Interviewer: The target is the chromosome partitioning protein ParB from Alphaproteobacteria, possibly a single domain of it: MMNEVLVRLDEIYVPVKLRKTLDEAEIEKIAESVMAEEAQRPVQVRQGKGRYVLISGLNQLEAVRALGEDTIQALIVQARRT

The starting nanobody, numbered sequentially along its chain, is: QVQLQESGGGLVQAGGSLRLSCAASGRVEGVRAYGWFRQAPGTEREFVAAIVWDSDLTYYADSVKGRFTISIDKAKNTVYLQMNSLKPEDTAVYYCAAKKGGPLGGSTTYWGQGTQVTVSS

Co-folded model of the target and the binder:
């Protein structure tokens, strides 16, 4: 069972490398889905120093931000495996 | 908790214009975005346009870009959809939507009852 939590957008750091995954057409479709209250995929974050670090879901994050939301559903994942 | 009342629908010839209004009332503090959706018989409801309260950013479905304009009068909590160059394909019931955030996060969408727009050829 994975734990989904609401995380504030200002607590999520977006690594520069993820910007290559931006797709404005996808952001628009996600924004439509959010407006329609359709189920949303959580973003994946890891615990960083002081903030969470985004692992995946930049288009989801940007759609939620564009709609003026303060929080987003997130799965907190492990940074390393042992 | 949020009530939405649409108006301005009606019958219009192709190429014509209509302006829809959506008056929001009730506990509207905290609404983050308003939008318009439409549904023709036998189809799924489709997105038309949205406007974000804080930033005034707008979004449009590809099928209406350049023809429809969403706007908001914040003092009246009223959202407008100016529809120009109407086509028979725009015939649908148009629904206003409001997306409101909660105090602990998350959000809820409120829907109006709809207003009929019919575009004749």
């Amino acid at each position: 069972m994975m734990n989904e939590v609401l995380v504030r957008l200002d607590e999520i750091y977006v690594p520069v490398k993820l910007r290559k995954t931006l797709d404005e057409a996808e952001i628009e479709k996600i924004a439509e889905s959010v407006m329609a209250e359709e189920a949303q995929r959580p973003v994946q974050v890891r615990q960083g120093k002081g903030r969470y670090v985004l692992i995946s879901g930049l288009n989801q994050l940007e759609a939620v931000r564009a709609l003026g939301e303060d929080t987003i559903q997130a799965l907190i994942v492990q940074a390393r495996r042992t | 908790q949020v009530q939405l009342q649409e108006s301005g629908g009606g019958l219009v010839q192709a190429g014509g214009s209509l302006r829809l209004s959506c008056a929001a009332s009730g506990r509207v503090e905290g609404v983050r975005a308003y939008g318009w959706f439409r549904q023709a018989p036998g189809t799924e409801r489709e997105f038309v346009a949205a406007i974000v309260w804080d930033s005034d950013l707008t979004y449009y479905a590809d099928s209406v870009k350049g023809r429809f304009t969403i706007s908001i009068d914040k003092a009246k909590n009223t959202v407008y959809l100016q529809m120009n160059s109407l086509k028979p394909e725009d015939t649908a019931v148009y629904y206003c939507a409001a997306k409101k955030g909660g105090p602990l996060g998350g959000s809820t969408t409120y829907w109006g009852q709809g207003t009929q727009v019919t575009v004749s050829s």

Designer: Every structure and every change in binding described here is a prediction, not a measurement.

Interviewer: What does K99L do in the binder's CDR3?

Designer: It is predicted to improve binding, and becomes the parent. Lysine packs against target V34 and M35 and hydrogen-bonds to the V34 backbone. Leucine gives up that bond but keeps the packing and also reaches target L67. These neighbors are all hydrophobic, so an uncharged, greasy side chain probably suits them better. Binder G106 also gains a backbone hydrogen bond to target T71.

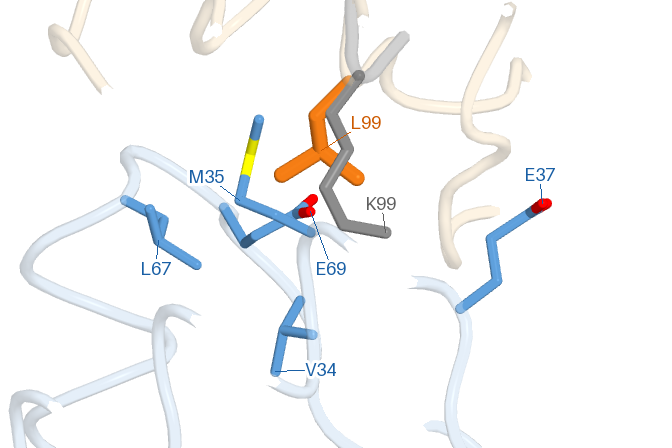
K99L beside target V34, M35 and L67, with the old side chain gray, the new one orange and target residues blue. These views use one predicted model apiece and draw its polar contacts as dashes; some don't hold up in repeat predictions, and the text doesn't count them.

Interviewer: And T109V, further along CDR3?

Designer: It is predicted to be severely damaging, with no reliable bound structure. In the parent, threonine hydrogen-bonds to the backbone of target M35, packs against target E37 and bonds to it through its own backbone. Valine has nearly the same shape but no hydroxyl, which suggests that the hydroxyl matters.

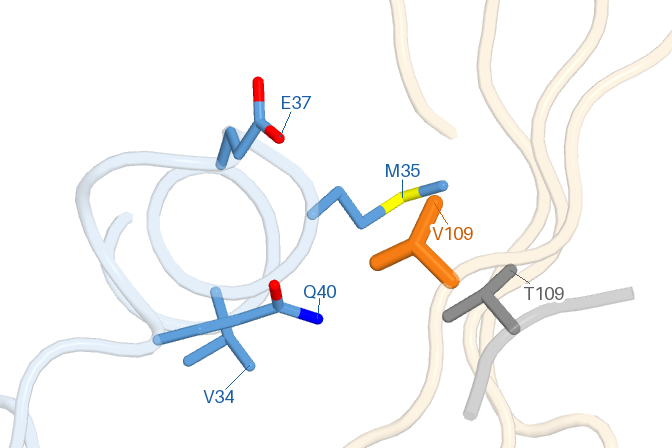
T109V with target V34, M35 and E37.

Interviewer: How about R32N with Y34M, both in CDR1?

Designer: The pair comes out ahead in the prediction and is carried forward. Arginine forms a salt bridge with target D70 and a hydrogen bond to the backbone of target G68. Asparagine still rests against G68, but bonds to target E69 instead, and binder L99 now packs against E69 too. Binder residue 34 only grazes target M35, before and after. The salt bridge seems dispensable, though neither mutation can be credited separately.

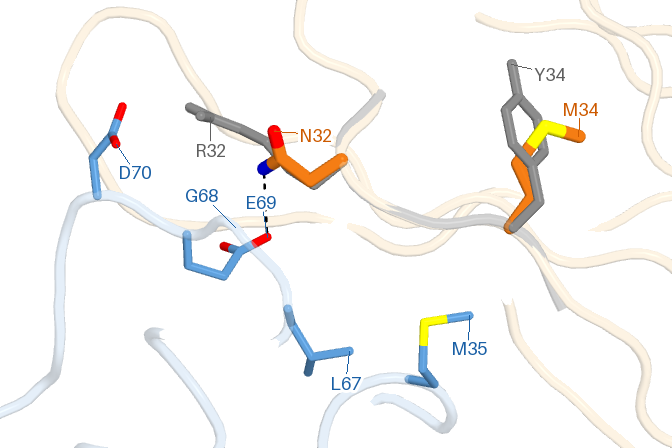
R32N and Y34M with target M35, G68, E69 and D70.

Interviewer: What happens with G35E in CDR1 and L57H in CDR2?

Designer: That variant falls far behind in the prediction and has no trustworthy pose. Binder G35 lies just against target M35, and binder L57 brushes target A66. Glutamate may force bulk and charge into a tight, hydrophobic spot, but histidine could contribute to the loss as well.

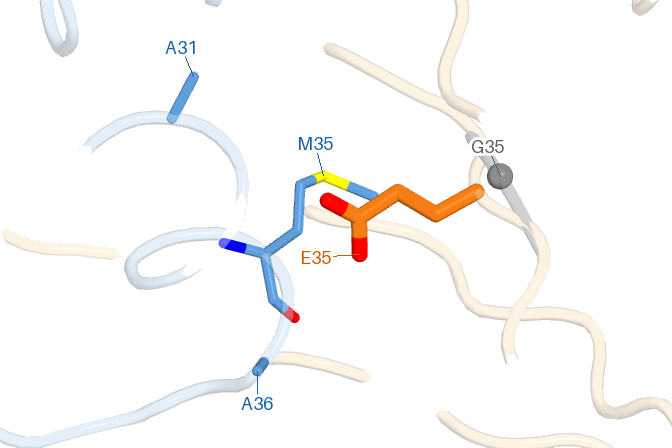
G35E, laid onto the parent's pose, with target A31, M35 and A36.

Interviewer: What about G106K in CDR3?

Designer: It is predicted to be tolerated, with no real gain, so the parent stays. Glycine's backbone hydrogen bond to target T71 goes, and lysine makes only glancing contact with target L6 and Q73. That bond is apparently not essential by itself.

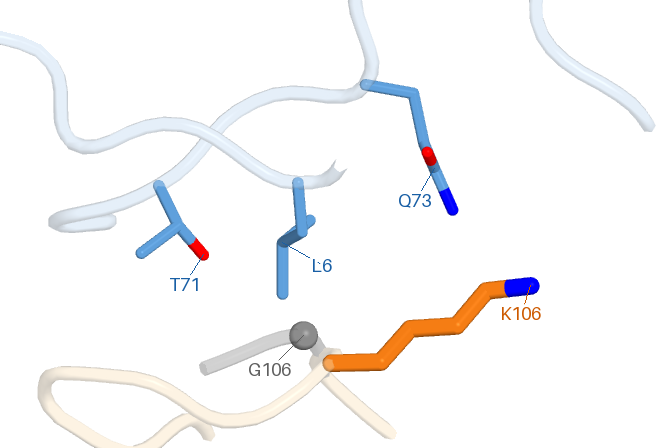
G106K with target L6, T71 and Q73.

Interviewer: And V31I, in CDR1?

Designer: Predicted binding is essentially unchanged, and the mutation is not kept. Neither valine nor isoleucine makes lasting contact with the target, so the extra carbon presumably has nothing to act on.

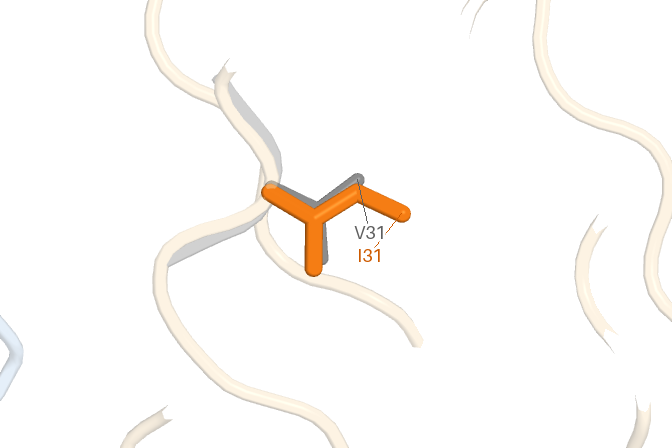
V31I, with no target residue near enough to be drawn.

Interviewer: Suppose M34L, Y59N and L99A are combined.

Designer: They are predicted to impair binding greatly, and no dependable complex emerges. Binder M34 has little contact to lose, but Y59, in CDR2, lies against target E28 and A31, and L99 covers target V34, M35, L67 and E69. Shrinking those two side chains plausibly strips away much of the packing, though their shares cannot be separated.

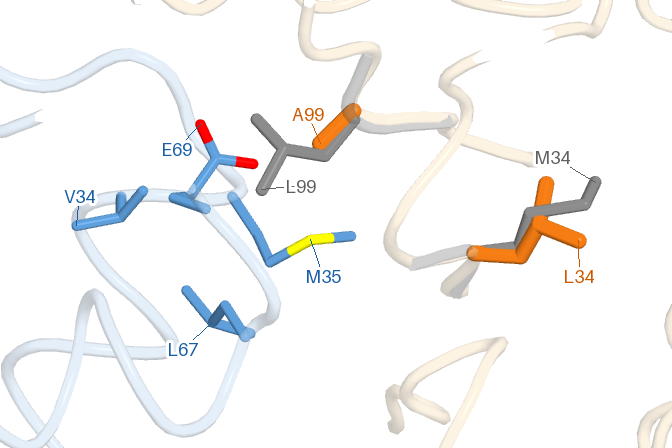
L99A and M34L, laid onto the parent's pose, with target V34, M35, L67 and E69.

Interviewer: What does V52G do in CDR2?

Designer: It is predicted to bind much worse. Valine packs against target L67, whereas glycine merely skims target A66. The interface shifts: binder A33 settles on L67 and Y59 on A66, but binder W111 leaves target A36, and binder D62 comes close to the similarly charged target E28. Removing the side chain probably costs hydrophobic contact and may loosen the loop.

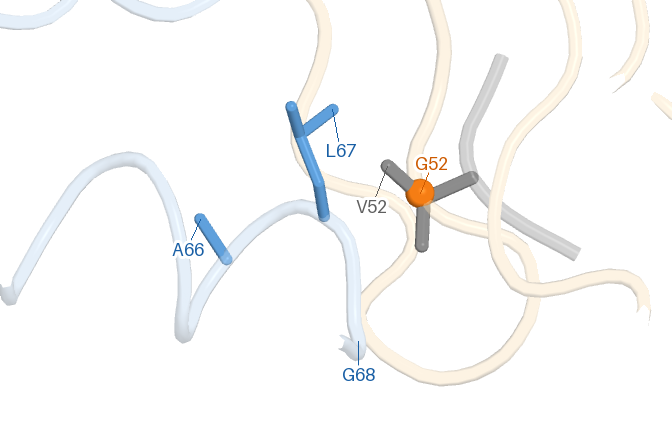
V52G with target A66, L67 and G68.

Interviewer: And S55A, in the same loop?

Designer: It comes out behind in the prediction. Serine's faint contact with target A66 disappears, while binder W111 gains a hydrogen bond to target E37. The contacts do not really explain the loss.

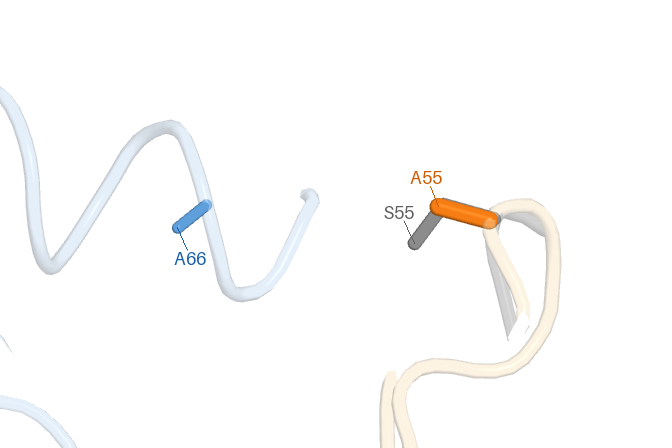
S55A with target A66.

Interviewer: How do A33G in CDR1 and G105Y in CDR3 fare together?

Designer: The prediction is far worse, without a credible pose. Binder A33 sits lightly against target M35 and L67, and binder G105 against target L6 and T71. A tyrosine ring may not fit where glycine does, or losing alanine's methyl group may unsettle CDR1. Either could be responsible.

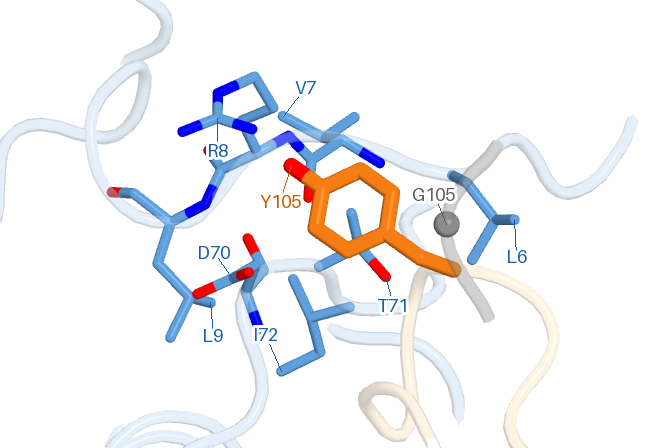
G105Y, laid onto the parent's pose, with target L6, V7, D70 and T71.

Interviewer: What about three neighbors in CDR3, G106A, S107I and T108A?

Designer: Together they are predicted to be highly damaging, and the binder finds no convincing placement. In the parent, G106 bonds through its backbone to target T71, S107 hydrogen-bonds to target E69, and T108 grazes target E37. Isoleucine cannot replace serine's hydroxyl beside a carboxylate, which makes it a reasonable suspect, but it is not isolated here.

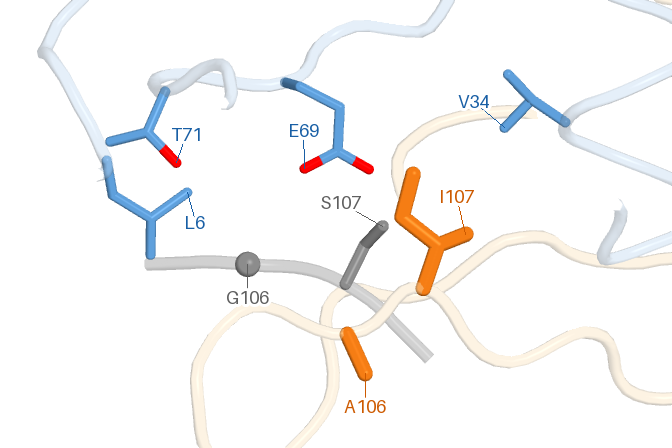
S107I and G106A with target L6, V34, E69 and T71.

Interviewer: What if T109V is paired with S55K?

Designer: The variant is predicted to bind far worse, again with no reliable structure. Binder S55 has only marginal contact with target A66, while T109 holds target M35 and E37. T109V alone already does similar harm, so this says little about the lysine.

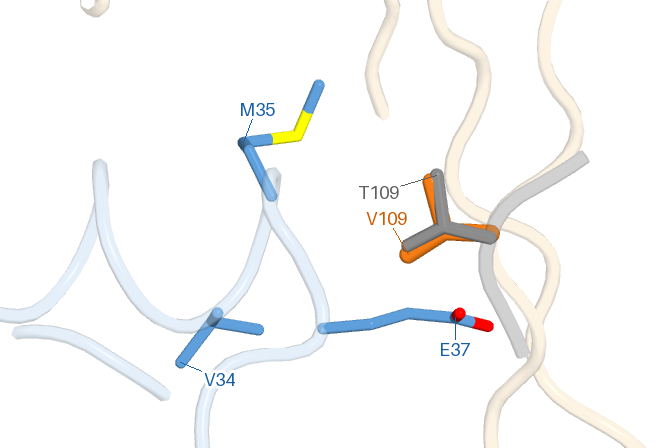
T109V with target V34, M35 and E37.

Interviewer: And G35T, L99S and G105T together?

Designer: They land far behind in the prediction, with no pose to trust. Serine replaces the leucine covering target V34, M35 and L67 with something small and polar. The threonines add branched side chains where glycines approach target M35, L6 and T71. Lost packing and crowding are both plausible causes.

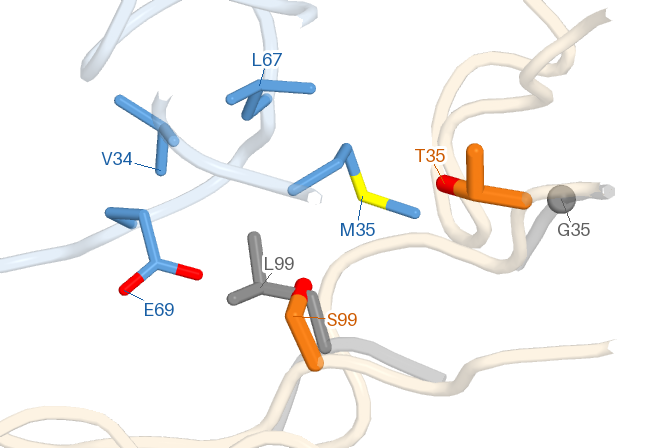
L99S and G35T, laid onto the parent's pose, with target V34, M35, L67 and E69.

Interviewer: How does V52G behave alongside T109V?

Designer: The combination is predicted to impair binding heavily, as each mutation does alone. This time there is a pose to inspect. Binder V109 still packs against target E37, but the hydrogen bonds to it and to target M35 are gone. Binder G52 loses target L67, and W111 loses target A36. A new bond from binder S55 to the backbone of target A66 evidently does not compensate.

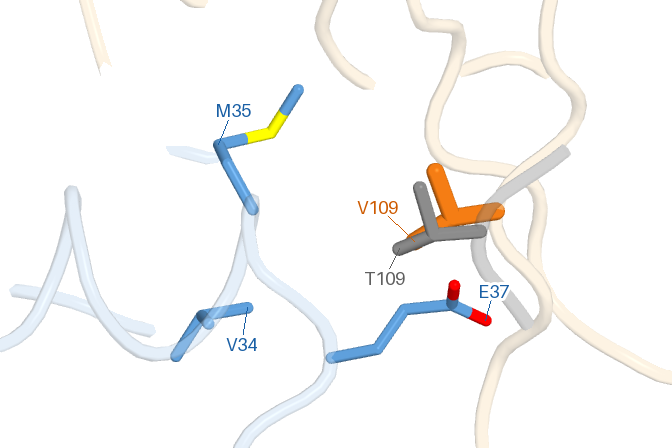
T109V with target V34, M35 and E37.

Interviewer: What about L57M on its own?

Designer: It is predicted to bind worse. Methionine brushes target A66 just as leucine does, and binder W111 picks up a hydrogen bond to target E37. Nothing in those contacts accounts for the decline.

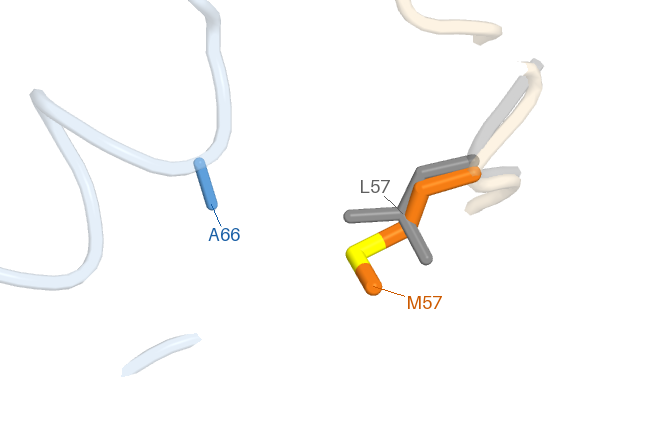
L57M with target A66.

Interviewer: And L57N with L99E?

Designer: The predicted damage is large. Asparagine drifts out of touch with target A66. Glutamate keeps contact with target M35 and E69 but loses V34 and L67, and puts a negative charge next to E69's own. Binder N32 also loses its bond to E69, and binder Y59 its packing on target A31, although W111 gains a bond to target E37. Repulsion and poorer hydrophobic cover at position 99 are likely contributors, but the asparagine may share the blame.

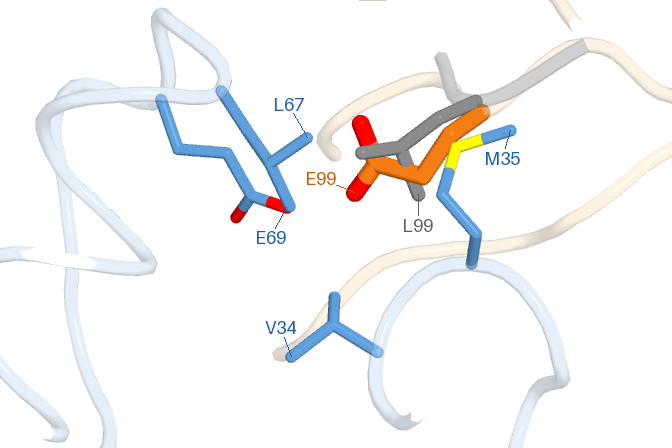
L99E with target V34, M35, L67 and E69.

Interviewer: What happens with V52A and W53R in CDR2, plus T108R in CDR3?

Designer: This set is predicted to be advantageous, and becomes the parent. Alanine, unlike glycine, keeps the packing against target L67. Binder A50 now packs against target M35 and L57 against target A66, perhaps because a smaller residue 52 lets the loop sit closer. Residue 53 has no stable target contact either way, and residue 108 still only grazes target E37. The arginines might complement this acidic surface at a distance, but neither forms a salt bridge, and no single mutation can claim the gain.

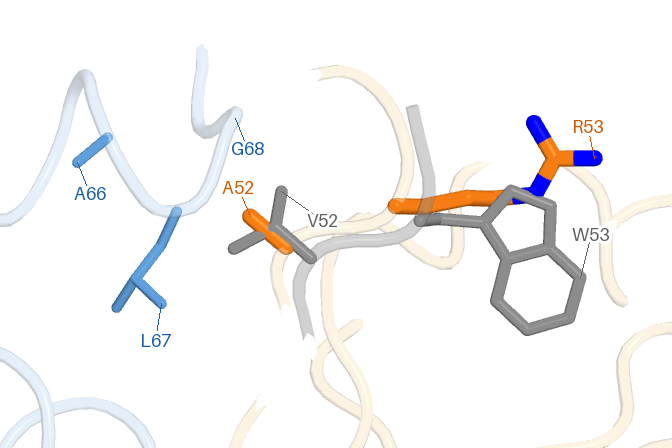
V52A and W53R with target A66, L67 and G68.

Interviewer: How does G106T do on that parent?

Designer: It is predicted to impair binding. Threonine just reaches target L6, and the backbone bond to target T71 passes from binder residue 106 to G105. Since lysine is tolerated here in the earlier parent, size alone is an unlikely explanation. Threonine's branching close to the backbone may suit the loop poorly.

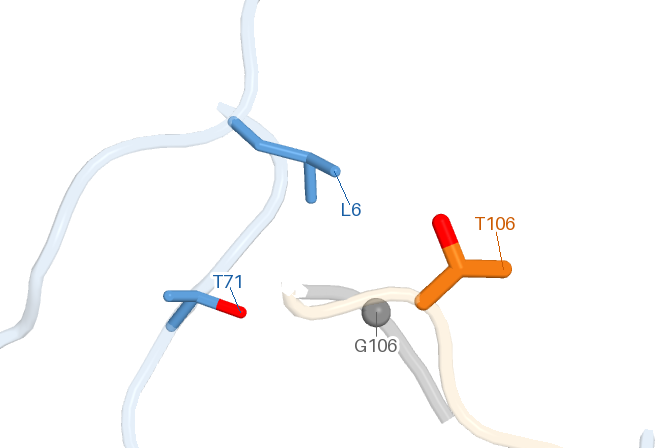
G106T with target L6 and T71.

Interviewer: And T109V on this same parent?

Designer: It comes out behind in the prediction, though less drastically than before. Valine keeps the packing against target E37 but loses the hydrogen bonds to E37 and the M35 backbone. Binder W111 bonds to E37, apparently without making up the difference. Threonine is favored in both backgrounds.

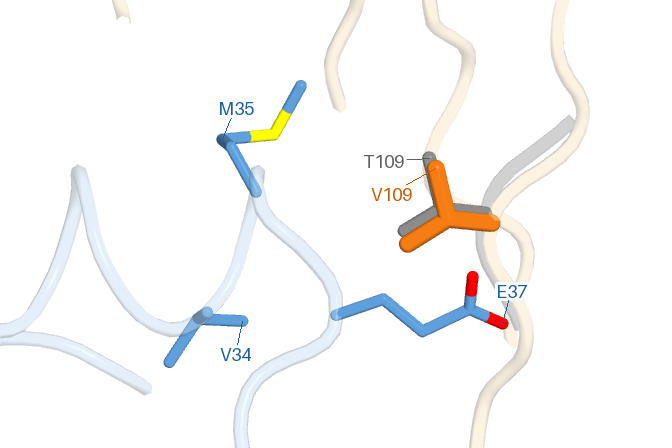
T109V with target V34, M35 and E37.

Interviewer: Which design is best overall?

Designer: The one carrying R32N, Y34M, V52A, W53R, K99L and T108R. It is predicted to bind far better than the start, with moderate confidence in the modelled interface. Its sequence is: QVQLQESGGGLVQAGGSLRLSCAASGRVEGVNAMGWFRQAPGTEREFVAAIARDSDLTYYADSVKGRFTISIDKAKNTVYLQMNSLKPEDTAVYYCAALKGGPLGGSRTYWGQGTQVTVSS

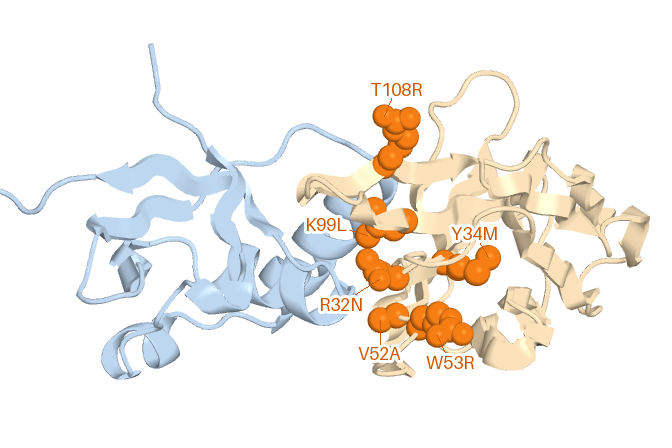
The whole final complex, with the target pale blue, the binder pale orange and side chains that differ from the start as orange spheres.

Interviewer: So what does this target want from a binder?

Designer: The predictions favor hydrophobic cover for target V34, M35, A36, A66 and L67. Leucine at binder position 99 is central, and position 52 suits a small hydrophobic side chain such as alanine. Binder A50 and L57 add to that cover, as do framework F37 and W111. Along the target helix carrying E28, A31 and E32, binder Y59 and F47 pack, and K65 forms a salt bridge with E28, though none of these three is varied alone.

Around that patch, the predictions favor small polar partners: T109 for the target's M35 backbone and E37, and N32 and S107 for target E69, with the evidence strongest for T109. They argue against valine at 109, glycine at 52, threonine at 106, alanine at 55 and methionine at 57. Less certainly, since these mutations only appear in combinations, they argue against a small or acidic residue at 99 and against enlarging the binder's glycines at 35 and 105.